Interviewer: The target is a response regulator from Gammaproteobacteria: MSKLLFIDDDAFILRAYQRMLRGTAYQGFYLQQPEQLWQQAYLDSVQIALVDQQMPRISGTELLLQLQHDYPAIQRVLISGDLQLALSQQATVLTLHASLTKPCSKVALLDCLQRLSGGLIANT

The starting nanobody, numbered sequentially like the target, is: QVQLVESGGGLVRTGGSLRLSCAASGSIGSRSGWKWYRQAPGLQREWIATIISDDFISYASSVEGRFTGSRENEETVYLYLNNLEPEDTAVYYCEVFDFDTAEAYWGQGTQVTVSS

Structure prediction before any mutation:
Amino acid sequence: MSKLLFIDDDAFILRAYQRMLRGTAYQGFYLQQPEQLWQQAYLDSVQIALVDQQMPRISGTELLLQLQHDYPAIQRVLISGDLQLALSQQATVLTLHASLTKPCSKVALLDCLQRLSGGLIANT
Amino acid sequence: QVQLVESGGGLVRTGGSLRLSCAASGSIGSRSGWKWYRQAPGLQREWIATIISDDFISYASSVEGRFTGSRENEETVYLYLNNLEPEDTAVYYCEVFDFDTAEAYWGQGTQVTVSS
Repeated sequence: MSKLLFIDDDAFILRAYQRMLRGTAYQGFYLQQPEQLWQQAYLDSVQIALVDQQMPRISGTELLLQLQHDYPAIQRVLISGDLQLALSQQATVLTLHASLTKPCSKVALLDCLQRLSGGLIANT
Repeated sequence: QVQLVESGGGLVRTGGSLRLSCAASGSIGSRSGWKWYRQAPGLQREWIATIISDDFISYASSVEGRFTGSRENEETVYLYLNNLEPEDTAVYYCEVFDFDTAEAYWGQGTQVTVSS
């Protein structure tokens, strides 16, 4: 079962992701307060993190850069209402495994997750 | 090249308090994240606190309510250790992560010893 972490300061958006995953084989974790990331015991088992770009006090690309440093095995997905702007602002050393535009459709989300989860399982 | 220096450790009795500081001796990017860790002999390093800004601070459950982090400026953070117990005995380390370069820097550690 693939374990996912969604980080977004907007509770309505987190609930929308939760509804999109209903009936799927994915287990979602939802973090509204990004400062609480390091308290989460599930980080040792999360396979994919999906992080919103625009949050107070820390950007999604900054948080993903910290995740790349602390948990390099977690696949990193950036979600933004303006992906072109967000990608132009990221540090060149940040490696993203995927990106998604807000508003994110269920089809776009599941296609992305399937590509990343299939890659994890297929050759090891 | 950035170097971090922790200070403020020492020997205190149970129930005592200390203030640890971590100071950078070089240029840090305009955006940085700071963490405190501790390591007791024979144990793995334990995350204690993350300090990004005055409004972005978090603590491990083992120290929440007793320890308080603060950011003095862009080059210095503090960790206030209150109501210390013998199990808080450890070497305390700080780390800074520069969001512009993705470089991490560690200090040498400062020893905290809590006697009964």

Designer: Every structure and binding outcome here is a computed prediction, not an experimental measurement.

Interviewer: What does F56Y+F97Y do?

Designer: The calculation strongly disfavors it. In the baseline, CDR2's Phe56 lies against target Pro34, Glu35, Trp38, Arg57 and Ile58, and CDR3's Phe97 against target Leu65, Gln66 and His69. The mutant cannot be placed reliably, so one or both sites may lack room for a hydroxyl.

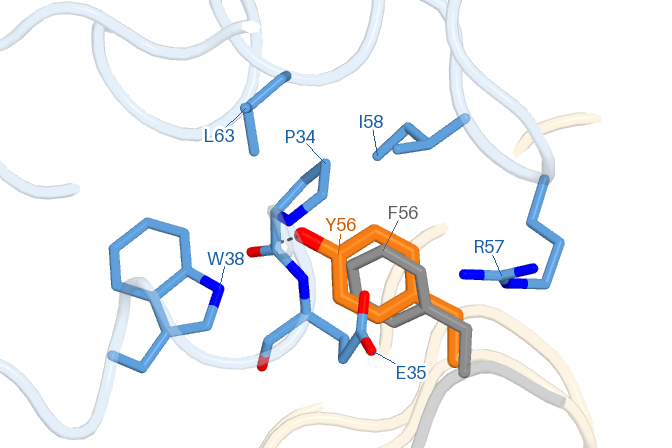
F56Y near target Pro34, Trp38 and Ile58, with the old side chain gray, the new one orange and target residues blue. These views use one predicted model apiece and draw its polar contacts as dashes; the text counts only contacts that most of the models share.

Interviewer: And T50P+F56W, both in CDR2?

Designer: The predicted effect is negative. Pro50 keeps threonine's contact with target Trp38, but Trp56 has no lasting partner, and hydrogen bonds to target Arg57 disappear. The larger ring may not fit, though proline could also strain the backbone.

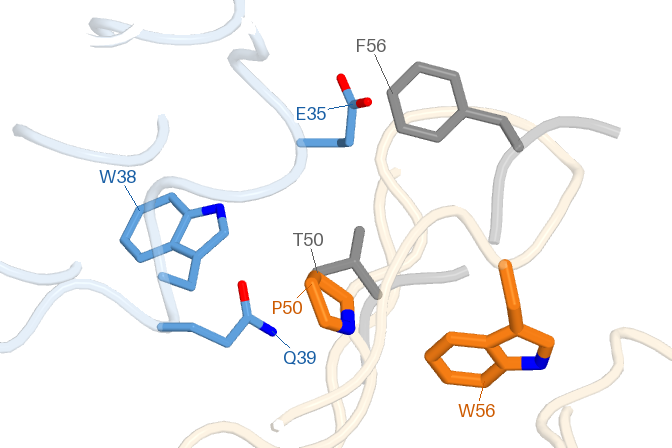
T50P+F56W near target Glu35, Trp38 and Gln39, with the old binder overlaid on the new pose.

Interviewer: What about T50M+I57R, in the same loop?

Designer: This mutant is favored and becomes the baseline. Met50 reaches target Gln66 as well as Trp38, while the binder's new Arg57 only grazes target Glu35. Methionine's longer, flexible chain plausibly fills space better, but its share cannot be isolated.

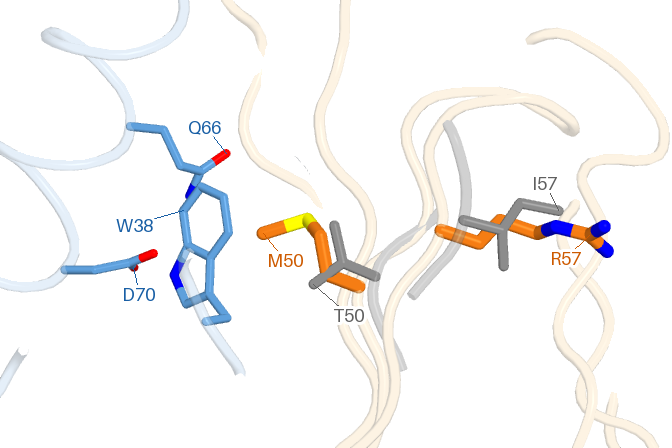
T50M+I57R with target Trp38, Gln66 and Asp70.

Interviewer: How does F56N+A102G fare?

Designer: It is disfavored by the calculation. Asn56 trades phenylalanine's broad contact for hydrogen bonds to target Arg57, and CDR3's Gly102 loosens alanine's hold on target Leu65 and Val93. The pose shifts, and Met50 leaves target Trp38. The new polar bonds apparently cannot replace the lost packing.

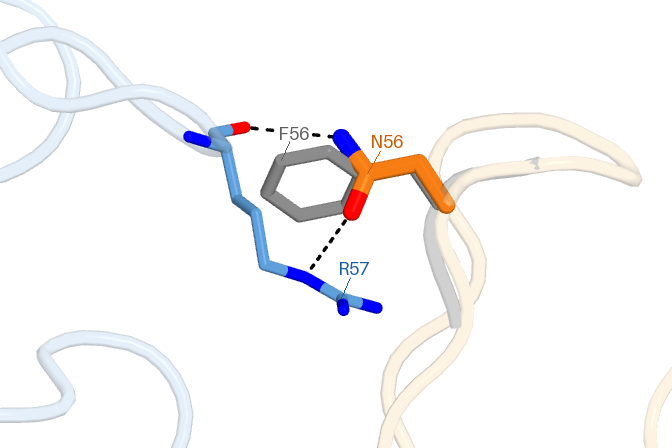
F56N beside target Arg57, with the old binder overlaid on the new pose.

Interviewer: What happens with G33R+D100E?

Designer: The predicted effect is positive, so both changes carry forward. In CDR1, Gly33 hardly reached target Gln66; arginine lies against it and forms a salt bridge with target Asp70. CDR3's Glu100 has no stable contact, making that new charge pair the likelier explanation.

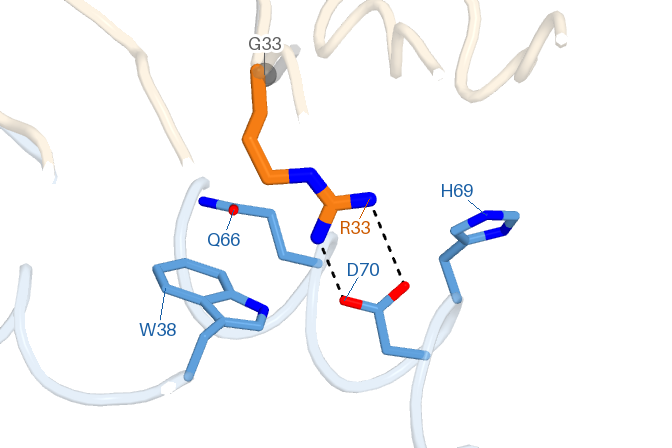
G33R with target Trp38, Gln66, His69 and Asp70.

Interviewer: And R33A+I52L?

Designer: The calculation strongly disfavors this pair. Ala33 cannot bridge to target Asp70. In CDR2, Ile52 skimmed target Ile58 and Gln66, whereas leucine meets target Arg57, and the binder's Phe56 slips off target Pro34 and Ile58. Either change could contribute.

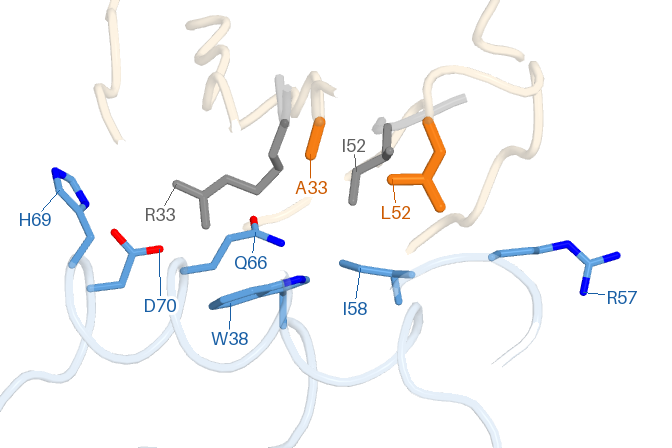
R33A+I52L with target Arg57, Ile58, Gln66 and Asp70.

Interviewer: What comes of W34F+D98L?

Designer: It is favored by the calculation and becomes the baseline. Neither CDR1's position 34 nor CDR3's position 98 holds a steady target contact before or after, so the contacts do not explain the gain.

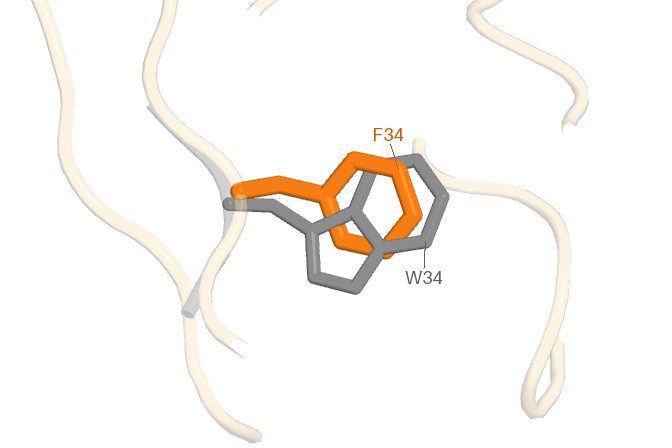
W34F, with no target residue near enough to draw.

Interviewer: How about R33A+Y59R?

Designer: The predicted effect is strongly negative. Ala33 gives up the salt bridge to target Asp70 and a hydrogen bond to target Gln66. CDR2's Arg59 loses the bond that tyrosine's backbone made to target Gln39. Both Ala33 mutants fare badly, suggesting the arginine there matters, although each carries another change.

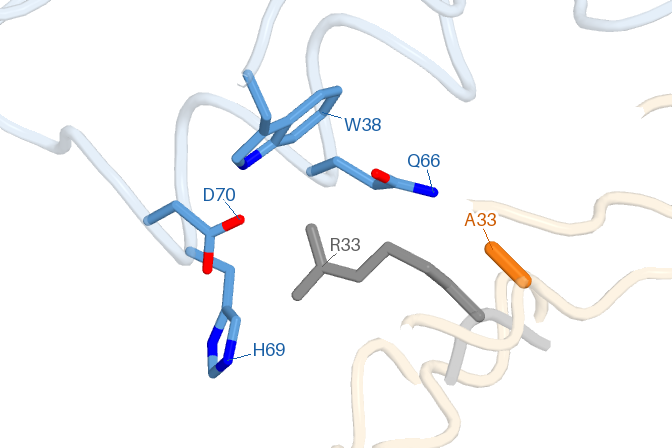
R33A with target Trp38, Gln66, His69 and Asp70.

Interviewer: What does F97M+T101M do in CDR3?

Designer: It is heavily disfavored. Met97 keeps phenylalanine's partners, target Leu65, Gln66 and His69, and position 101 still just brushes target Val93. The binder's Glu95 does lose its hydrogen bond to His69. Perhaps a rigid ring organizes this patch better, but the contacts hardly explain so large a drop.

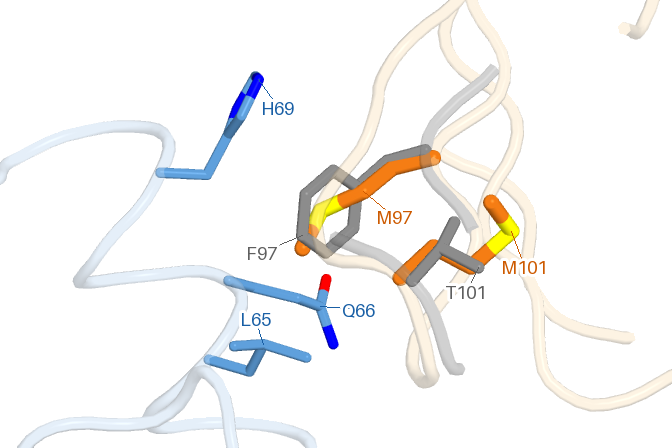
F97M+T101M with target Leu65, Gln66 and His69.

Interviewer: And K35D+I52V?

Designer: Here the predicted effect is strongly negative. CDR1's Lys35 rested on target Trp38 and paired with target Asp70; aspartate does neither, and Val52 loses isoleucine's light contacts. A short acidic side chain probably suits that acidic neighborhood poorly.

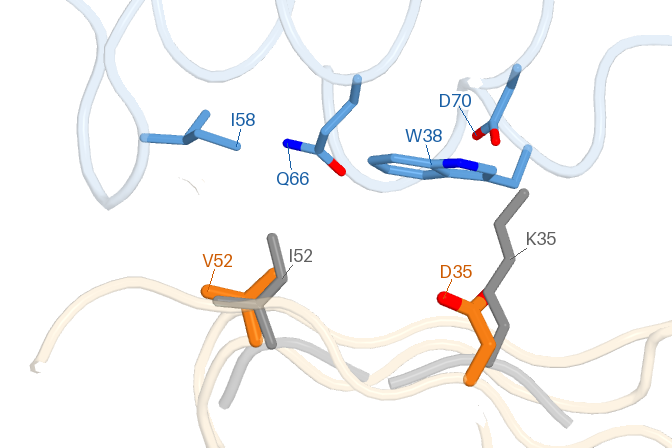
K35D+I52V with target Trp38, Ile58, Gln66 and Asp70.

Interviewer: What about F99I+A102N, both in CDR3?

Designer: The calculation disfavors it. Phe99 spanned target Glu62, Leu65 and Gln66, while isoleucine reaches only Leu65. Asn102 keeps target Val93 but loses Leu65. Both changes seem to leave this helix less well covered.

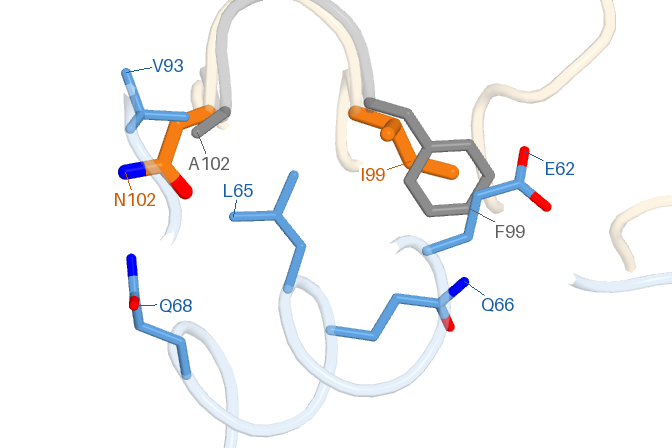
F99I+A102N with target Glu62, Leu65, Gln66 and Val93.

Interviewer: How does I52Y+A102S compare?

Designer: Its predicted effect is negative. Tyr52 makes firmer contact with target Ile58, but Ser102 keeps only Val93 of alanine's target partners. Glycine, asparagine and serine all weaken the contact with target Leu65, hinting that a small nonpolar group fits best.

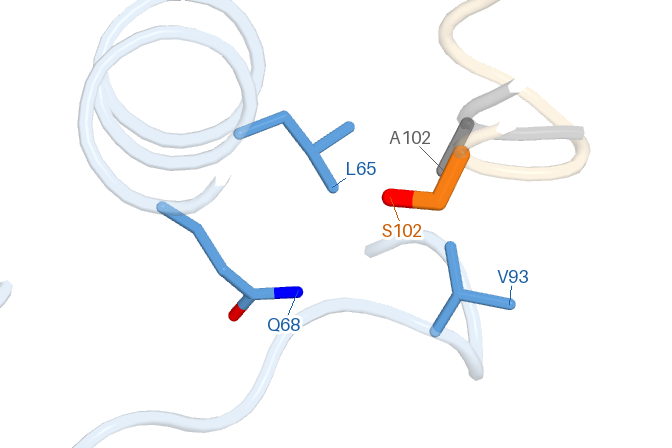
A102S with target Leu65, Gln68 and Val93.

Interviewer: And T101R+A104G?

Designer: The predicted effect is about neutral, and the baseline stays. Before and after, these CDR3 positions merely skim target Val93 and His69, respectively, which may explain their tolerance.

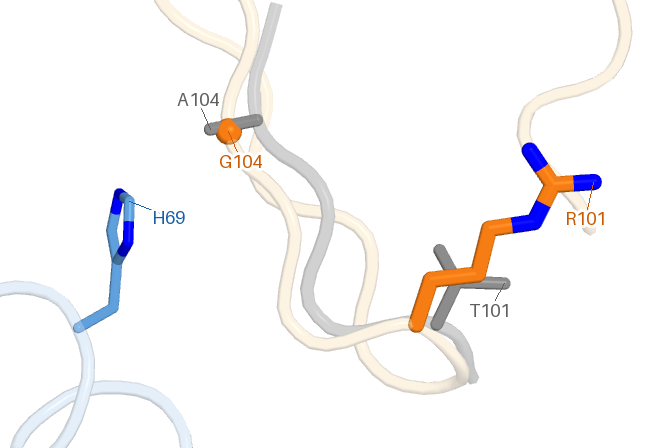
T101R+A104G near target His69.

Interviewer: What happens with R31Q+D55R?

Designer: This mutant is disfavored. In CDR1, neutral Gln31 loses arginine's salt bridge with target Glu62. In CDR2, Asp55 lay against target Arg57, and its replacement puts two positive charges close together. Both changes plausibly worsen the charge match.

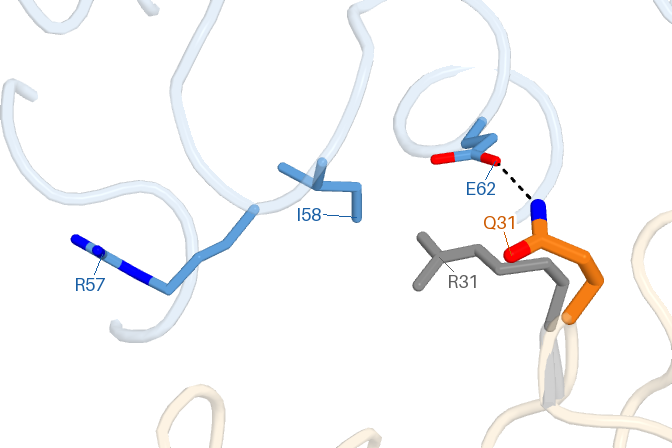
R31Q with target Arg57, Ile58 and Glu62.

Interviewer: And K35Y+D55H?

Designer: The calculation strongly disfavors it and finds no trustworthy arrangement of the complex. The changes remove the lysine paired with target Asp70 and the acid beside target Arg57. Lost charge pairing or added bulk could be responsible.

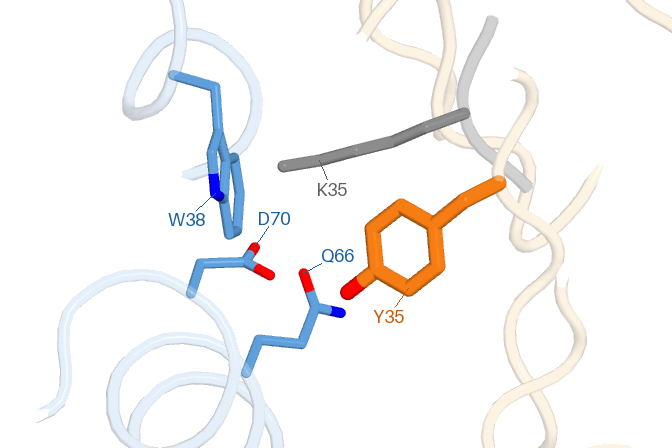
K35Y with target Trp38, Gln66 and Asp70.

Interviewer: What about R33F+S58Y?

Designer: The predicted effect is strongly negative, with the pose too uncertain to read new contacts. Phenylalanine cannot reproduce Arg33's polar bonds to target Gln66 and Asp70. CDR2's Ser58 bonded to target Glu35's backbone and touched target Gln39, a spot tyrosine may crowd.

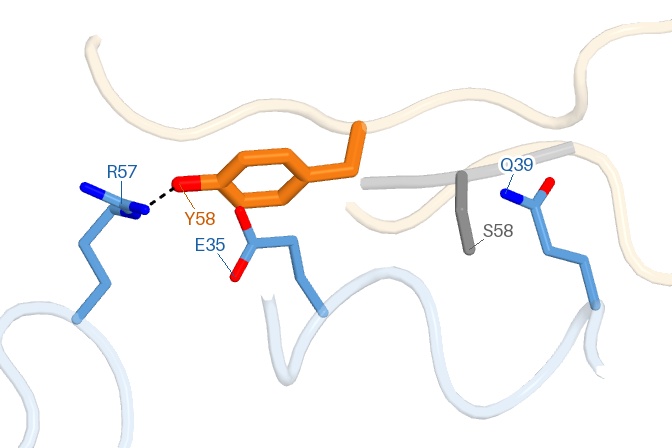
S58Y with target Glu35, Gln39 and Arg57.

Interviewer: How does E95D+F97T fare in CDR3?

Designer: It is strongly disfavored by the calculation. Glu95 hydrogen-bonded to target His69 despite sitting near the like charge of target Asp70; aspartate seems too short to do so. Thr97 keeps His69 but loses target Leu65 and Gln66.

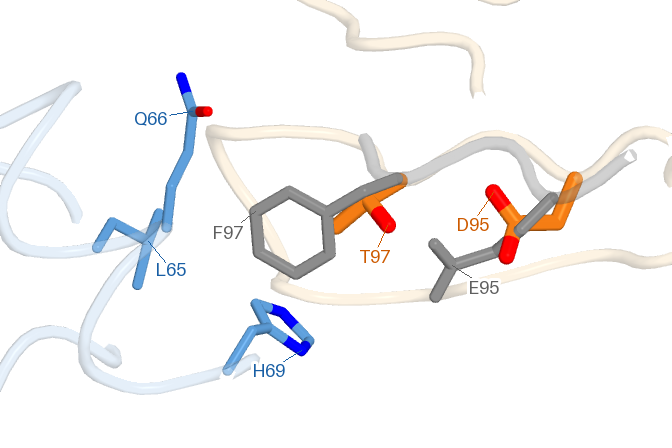
E95D+F97T with target Leu65, Gln66 and His69.

Interviewer: And F97V+F99P?

Designer: The predicted effect is large and negative. Val97 retains only target His69, and Pro99 scarcely reaches target Leu65 and Ala91. The binder's Glu95 and Ala102 also lose contacts. Removing both rings appears to undo CDR3's fit against the helix.

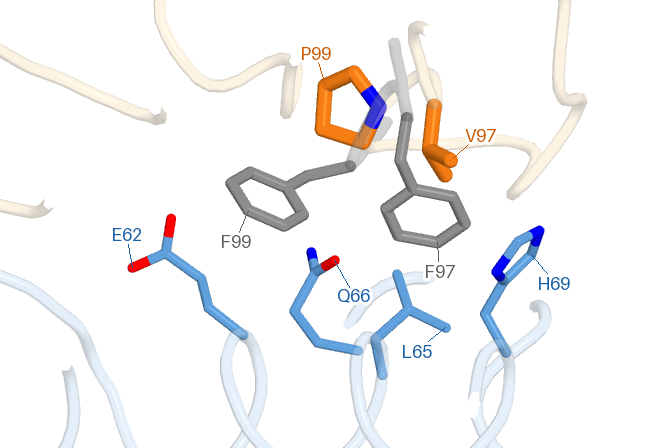
F97V+F99P with target Glu62, Leu65, Gln66 and His69.

Interviewer: What does R31H+M50T do?

Designer: The calculation disfavors it. His31 hydrogen-bonds to target Glu62 in place of arginine's salt bridge. Returning to Thr50 keeps target Trp38 but drops methionine's contact with target Glu35. Less charge and shorter reach may both cost something.

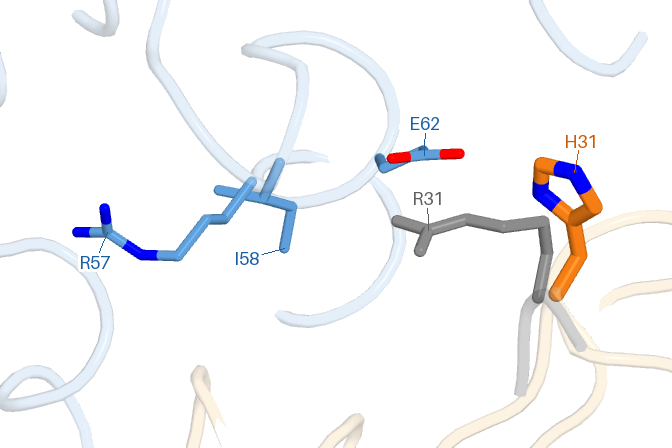
R31H with target Arg57, Ile58 and Glu62.

Interviewer: Which design comes out best overall?

Designer: The one carrying G33R+W34F+T50M+I57R+D98L+D100E. It is strongly favored over the start, with a confidently predicted interface: QVQLVESGGGLVRTGGSLRLSCAASGSIGSRSRFKWYRQAPGLQREWIAMIISDDFRSYASSVEGRFTGSRENEETVYLYLNNLEPEDTAVYYCEVFLFETAEAYWGQGTQVTVSS

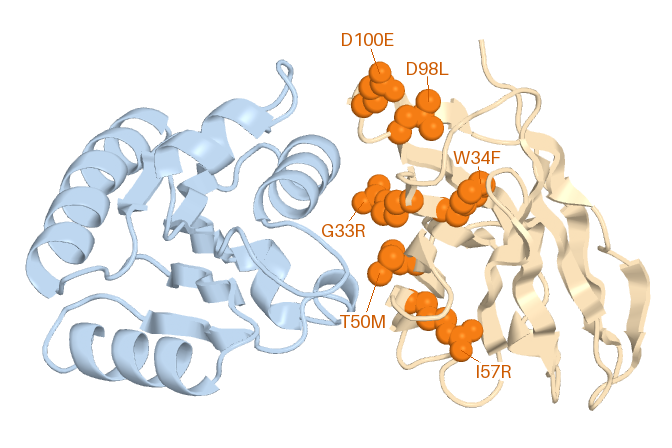
The final complex, with the target pale blue, the binder pale orange and side chains that differ from the start as orange spheres.

Interviewer: What does this target want from a binder?

Designer: The predictions favor long, positive side chains facing its acids: binder Arg31 at target Glu62, and binder Arg33 and Lys35 at target Asp70. They favor binder Phe97 and Phe99 over the helix bearing target Leu65, Gln66 and His69, with Glu95 reaching that histidine and a small Ala102 against target Leu65 and Val93.

Elsewhere, the favored binder covers target Trp38 with Met50 and framework Trp47, and sets Phe56 against target Pro34, Glu35 and Ile58. Its Ser58 and Tyr59 hydrogen-bond to target Glu35 and Gln39, respectively, while its Asp55 sits beside target Arg57.

Changes came in pairs, so individual roles remain inferences. Still, the predictions argue against removing those positive charges, replacing the interface phenylalanines even with other aromatics, making position 102 polar, or placing a positive charge beside target Arg57.